Biochemist: The target is a DUF3572 family protein from Rhizobium, and the binder is a nanobody.

Target sequence: MKNRDIPPGAEETAVAVLGWLANEPDMLSRFLALSGVQPGQLREAVNDPGFLAGMLEFLMQHEPTLMAFCAATETKPETVVSAHQQYVRPSLDSGEY

Starting design: QVQLVESGGGVVQPGRSLRLSCAASGFTLEYSRTGWYRQAPGKQRELVASIFSSSGYTNYADSVKGRFTISRDNSKNTMYLQMNSLKPEDTAVYYCAKAEDLGGSVEYYWGQGTQVTVSS

The two are predicted to dock like this:
Amino acid sequence: MKNRDIPPGAEETAVAVLGWLANEPDMLSRFLALSGVQPGQLREAVNDPGFLAGMLEFLMQHEPTLMAFCAATETKPETVVSAHQQYVRPSLDSGEY
Amino acid sequence: QVQLVESGGGVVQPGRSLRLSCAASGFTLEYSRTGWYRQAPGKQRELVASIFSSSGYTNYADSVKGRFTISRDNSKNTMYLQMNSLKPEDTAVYYCAKAEDLGGSVEYYWGQGTQVTVSS
């Protein structure tokens, strides 16, 4: 039986981004403005894989932001790109199940 | 050059439906942060609904949940707002917009707006 869950490495990366943004109030505010999510909606939104995919896109679309996250968390940019791919294209695996 | 052109507004009776369209040019809707906003007389412009980049995550103001549906057709680069069960409180100028992160601020690109009037 095939789970539809996000792979652990991708989920770990998304959690790391959330944690990093929580300590970056100006950057968090910009992300929420871009997403249309009000502060009071954030607790529900973080449970949605589509929202988390958009969060990863936020980093990927602005190189200084991506590099700041990667430097702060000792994460490679490729790891963020890979995590995003898993969130938006989870059915691209090469196996039958 | 970013352009957004709204259409579909009009005058309708309460309980009726309207569908707004937003034709986008100069950017790709699929990879952008876009949404519908409205401004009623004497009130501040407020977010009505948004659709989030390639993920397709949608968000709604509490006042329209269950009645309005945002969607997009990426092949036509067009965004829609289906407005059902319209109420007089929905009367406003409706704008589509693109939000862009400029690295220290968010810039909005607005359409010209389309009037929606719900009245007896």

How does the nanobody sit on it?

Structural biologist: Every structure and outcome here is a computed prediction, with no confirmation by experiment. Numbering runs sequentially along each chain, without an antibody scheme. In the binder's CDR2, F52 lies against target F31, L34, S35 and G54, while Y57 covers target V37, D48, G50 and F51. Nearby serines and N59 add hydrogen bonds. R33 in CDR1 reaches target L34 and G54, and D101 in CDR3 forms a salt bridge with target R30.

Biochemist: With that as the working design, what do S54T and N59R do in CDR2?

Structural biologist: The candidate underperforms in silico. Binder S54 originally hydrogen-bonds to target E57, and N59 to target Q41 and the G36 backbone. A branched threonine and a long, charged arginine might disturb those bonds, but the candidate cannot be placed reliably, so its contacts are unknown.

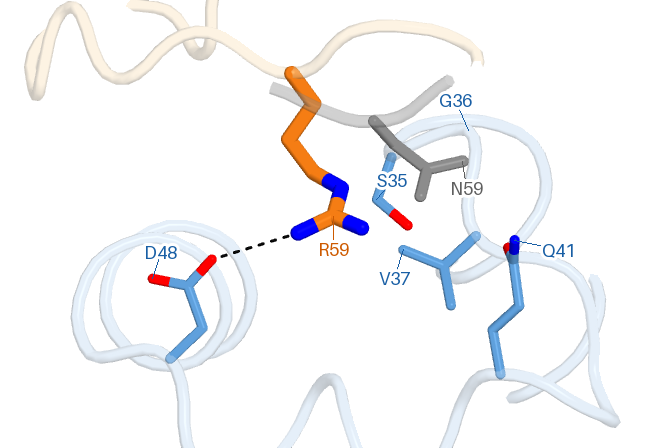
N59R near target G36, V37 and Q41, with the old side chain gray, the new one orange and target residues blue. Here and below, any dashes link polar atoms that lie close in one sampled model; a bond that most other predictions lack is treated as absent in the text.

Biochemist: What about S54D with D101P?

Structural biologist: This pair also underperforms, and its position on the target is uncertain. Aspartate could be repelled by target E57, while proline gives up the charge that pairs with target R30 and may constrain CDR3. Either mutation could be responsible.

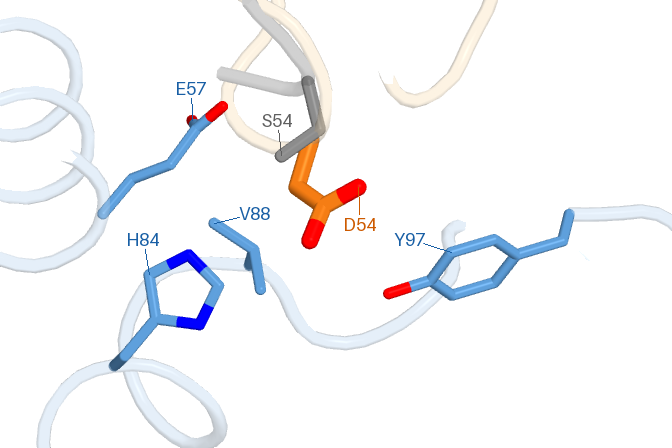
S54D beside target E57, H84 and V88.

Biochemist: And Y57S in CDR2 with A99M in CDR3?

Structural biologist: The working design outperforms it. Serine removes the ring lying against target V37 and F51, and methionine adds bulk where alanine only grazes target L34. With no dependable model of the new complex, I cannot say which matters.

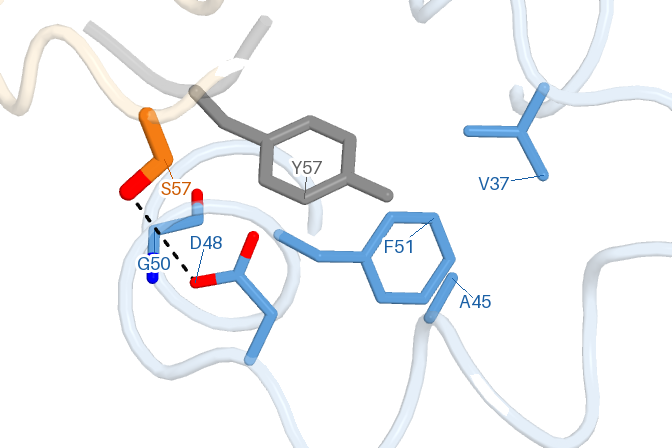
Y57S among target V37, D48, G50 and F51.

Biochemist: How do F52R and Y57D fare together?

Structural biologist: They underperform in silico, and no trustworthy arrangement emerges. Both CDR2 rings normally cover a largely nonpolar surface, including target F31, L34 and F51. Charged replacements would probably be costly to bury there, and the aspartate could also face target D48.

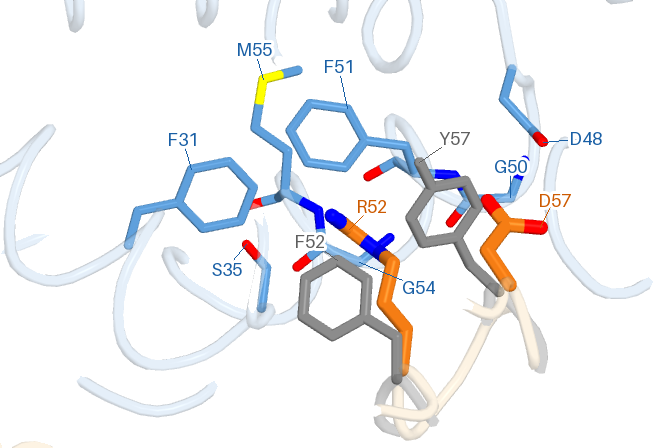
F52R and Y57D laid onto the earlier pose, near target F31, S35, D48 and F51.

Biochemist: What does the single mutation S50D do?

Structural biologist: It underperforms. This small CDR2 serine hydrogen-bonds to the backbone of target S35. The candidate's placement is unclear, but a larger, charged group plausibly fits poorly so close to the target's main chain.

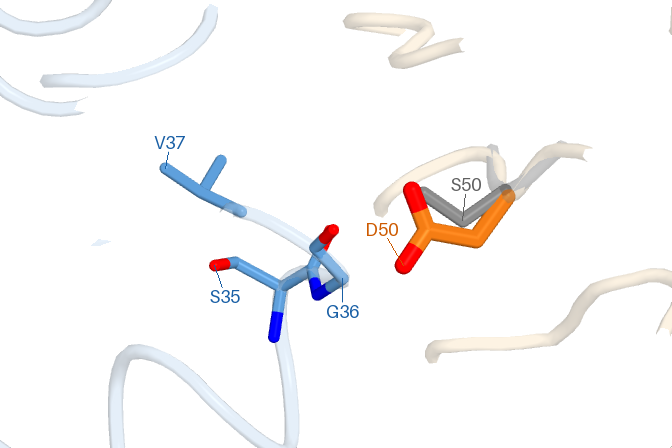
S50D laid onto the earlier pose, beside target S35, G36 and V37.

Biochemist: Suppose neighboring serines change, with S54R and S55M.

Structural biologist: The candidate performs about the same, so neither mutation is kept. Arginine retains the backbone hydrogen bond to target E57 but loses the side-chain one. Methionine trades a bond to the target's G50 backbone for added contact with P49, A53 and V88. Binder S53 meanwhile switches its bond from target E57 to G50. The gains and losses may cancel.

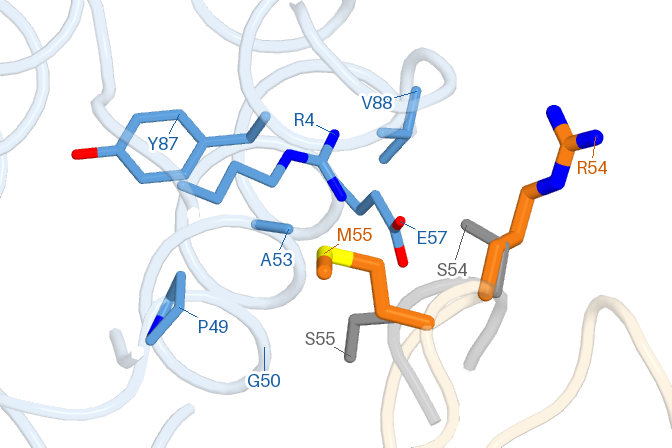
S54R and S55M near target P49, G50, A53, E57 and V88.

Biochemist: What about Y57N alone?

Structural biologist: It underperforms in silico, with no convincing placement on the target. Because this mutation stands alone, it points to the value of the tyrosine. Asparagine is probably too small and polar to cover target V37, G50 and F51 as the ring does.

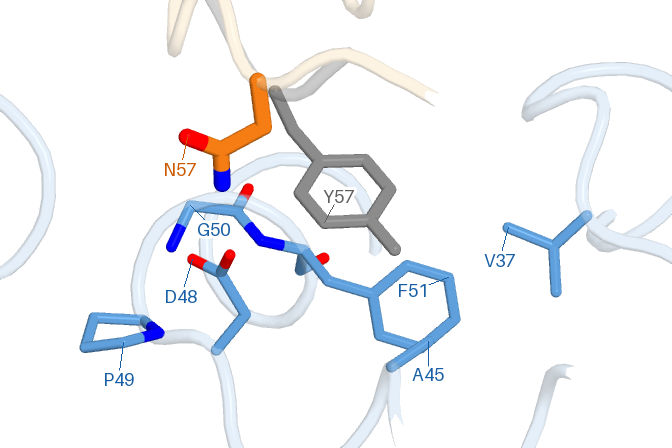
Y57N laid onto the earlier pose, among target V37, D48, G50 and F51.

Biochemist: And G103K in CDR3?

Structural biologist: It comes out about level and is not adopted. The glycine only brushes target R30 and H62, and the lysine finds no consistent partner, so there seems to be little gained or lost.

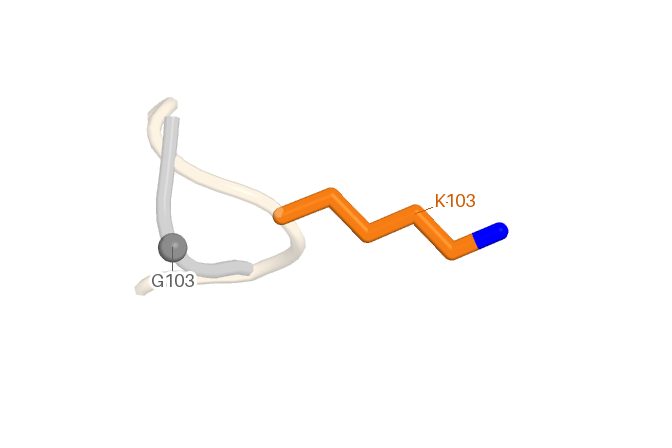
G103K, with the old binder laid onto the new pose.

Biochemist: What happens with R33S in CDR1?

Structural biologist: It outperforms the start by a wide margin in silico and becomes the working design. Arginine touches target L34 and hydrogen-bonds to the G54 backbone; serine stays against L34 and bonds to that residue's backbone instead. Binder S53 loses its bond to target E57. The contacts alone hardly explain so large a gain, but I suspect arginine's charge suits this nonpolar patch poorly.

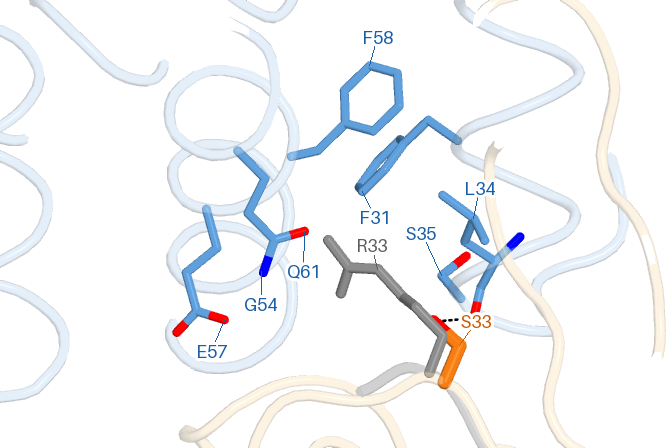
R33S among target F31, L34, G54 and F58.

Biochemist: On that background, how do Y31V and Y57Q do?

Structural biologist: The candidate underperforms. Position 31 in CDR1 only skims target Q61 with either residue. Glutamine 57 hydrogen-bonds to target D48 and still touches G50, but gives up V37 and F51. Binder S55 also loses target G50, although S53 regains E57. The new polar bonds apparently do not make up for the lost packing.

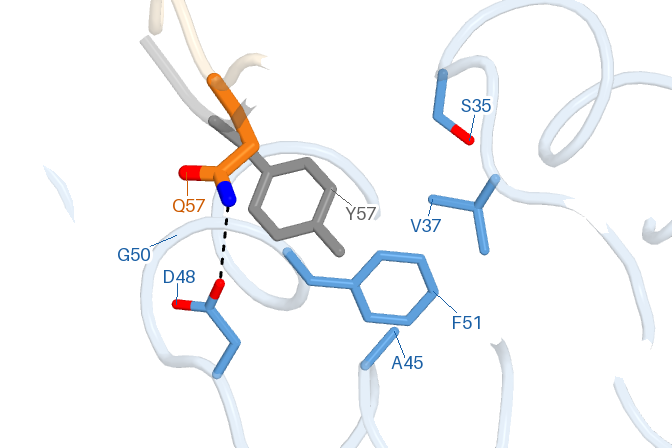
Y57Q near target V37, D48, G50 and F51.

Biochemist: What about S53K with Y57P, both in CDR2?

Structural biologist: They underperform badly. Lysine reaches target E57 and bonds to Q61, where serine makes little contact, but proline keeps only target G50 from the tyrosine's footprint. Binder S54 loses its backbone bond to E57, and S55 lets go of G50. Despite new contacts elsewhere, proline may be distorting the loop as well as removing the aromatic ring.

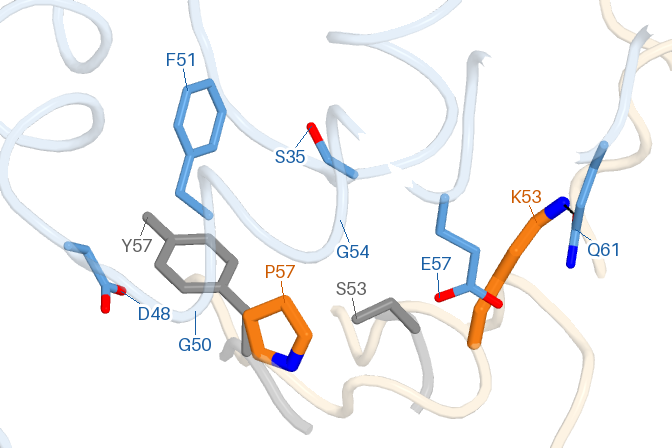
S53K and Y57P near target G50, F51, E57 and Q61.

Biochemist: And S54Q by itself?

Structural biologist: It roughly matches the working design, which stays as it is. Glutamine keeps the backbone bond to target E57 and drops the side-chain bond. Binder S53 and S55 pick up bonds to E57, while S55 leaves target G50. This looks like an even exchange.

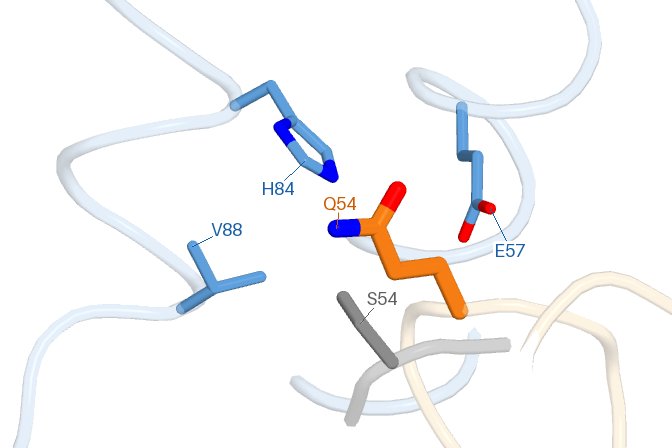
S54Q beside target E57, H84 and V88.

Biochemist: How does S53D combine with N59Y?

Structural biologist: The candidate underperforms by a large margin in silico. Tyrosine keeps a hydrogen bond to target Q41 and adds contact with V37, but loses asparagine's bond to the G36 backbone. Aspartate replaces a lightly engaged serine with a negative charge beside target E57. Repulsion is a plausible cause, though the mutations are not separated.

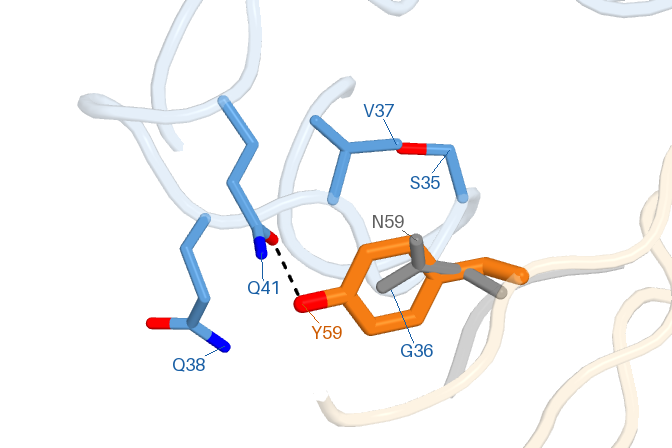
N59Y beside target G36, V37 and Q41.

Biochemist: What do S33W in CDR1 and D101M in CDR3 do?

Structural biologist: Together they outperform the working design, and both are carried forward. Where serine meets only target L34, tryptophan spans F31, L34, S35 and G54 and hydrogen-bonds to Q61. Methionine gives up the salt bridge to target R30, stays against R30 and L34, and reaches F58 and H62. Better coverage of nonpolar surface probably helps, though neither mutation can take sole credit. Tryptophan's fit also suggests that size alone was not arginine's problem.

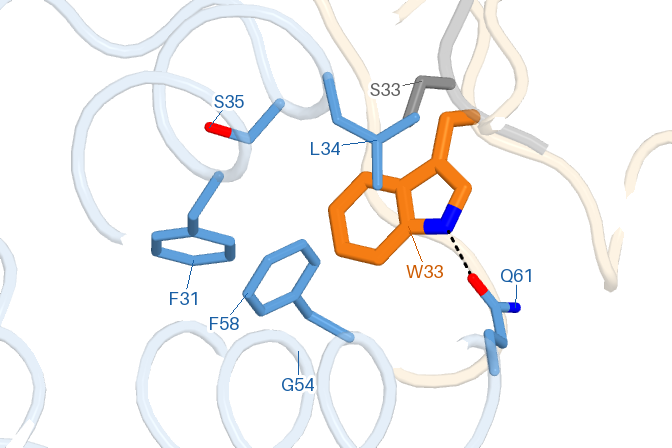
S33W among target F31, L34, S35, G54 and Q61.

Biochemist: From there, what about W33L with Y108K?

Structural biologist: That candidate underperforms heavily, and its arrangement on the target is unresolved. Leucine is nonpolar but lacks tryptophan's broad ring and its hydrogen-bond donor for target Q61. Lysine replaces a CDR3 tyrosine that bonds to the backbone of target A33. Both losses could contribute.

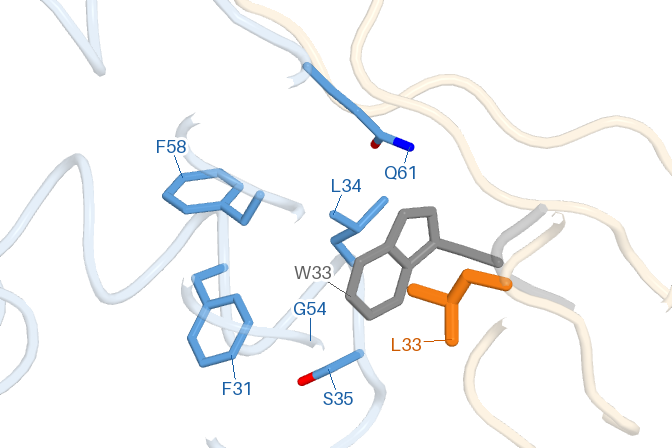
W33L near target F31, L34, F58 and Q61.

Biochemist: And G104R with V106T in CDR3?

Structural biologist: The working design far outperforms it in silico. Arginine preserves glycine's backbone bond to target R30, but brings its own positive charge close to that residue. Threonine retains valine's contact with target A33 and loses L34. I would infer repulsion, reduced nonpolar packing, or both.

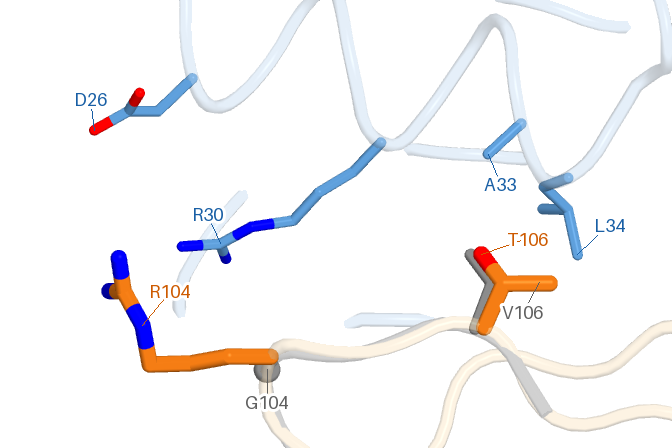
G104R and V106T near target R30, A33 and L34.

Biochemist: How do S54Q and S55L fare in CDR2?

Structural biologist: The candidate outperforms the working design in silico and replaces it. Position 54 now bonds to target E57 through its backbone instead of its side chain. Leucine loses serine's bond to the target's G50 backbone but rests against G50, A53 and V88. Binder S53 takes over the G50 bond, and Y57 reaches target A45. Leucine's packing may help, since S54Q alone is neutral, but that comparison uses an earlier background. Methionine makes similar contacts alongside S54R without a gain, so context seems to matter.

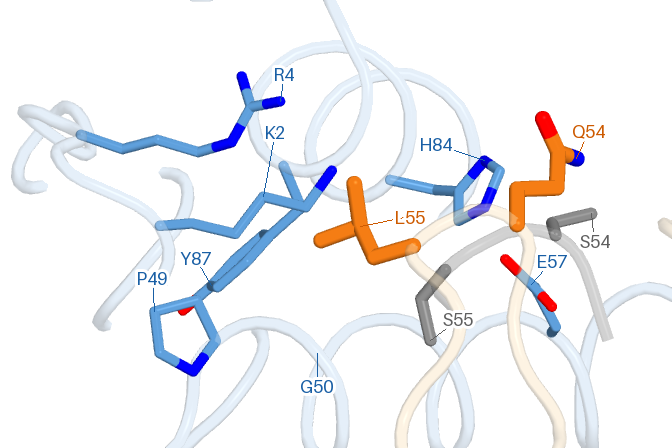
S54Q and S55L near target P49, G50, E57 and Y87.

Biochemist: Which design is best overall?

Structural biologist: This one, which far outperforms the start in silico and has a confidently predicted interface. Relative to the start, it carries R33W, S54Q, S55L and D101M.

Final design: QVQLVESGGGVVQPGRSLRLSCAASGFTLEYSWTGWYRQAPGKQRELVASIFSQLGYTNYADSVKGRFTISRDNSKNTMYLQMNSLKPEDTAVYYCAKAEMLGGSVEYYWGQGTQVTVSS

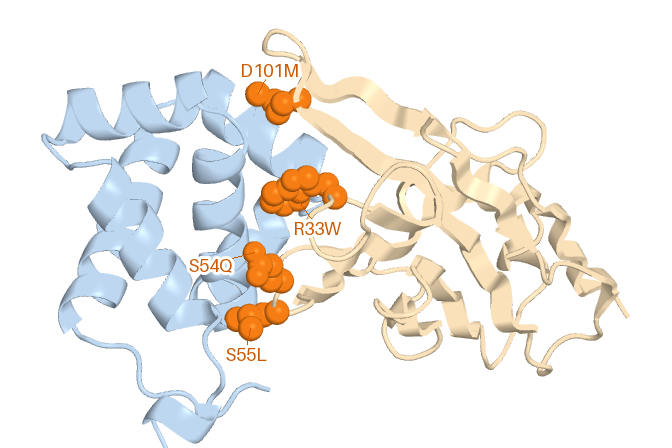
The final complex, with the target pale blue, the binder pale orange and side chains that differ from the start as orange spheres.

Biochemist: So what does this target want from a binder?

Structural biologist: The predictions favor uncharged, mostly nonpolar coverage of its helices. Binder W33 and F52 cover the region around target L34, S35 and G54, with M101 and V106 extending toward R30. Serine at 33 also does much better than arginine. Position 57 appears to need its aromatic ring against target F51, since every candidate replacing it underperforms. Leucine at 55, paired with Q54, extends the surface to target A53 and V88.

Around that core, the predictions favor keeping small, neutral hydrogen-bonding residues: binder S50 for target S35, S53 for G50, and N59 for G36 and Q41. Position 54 can accept glutamine or arginine in some contexts, with its backbone holding target E57. They argue against arginine at 33, aspartate at 50 and stripping away the aromatic rings. Like charges beside target E57 or R30 also look worth avoiding, although that evidence comes only from paired mutations.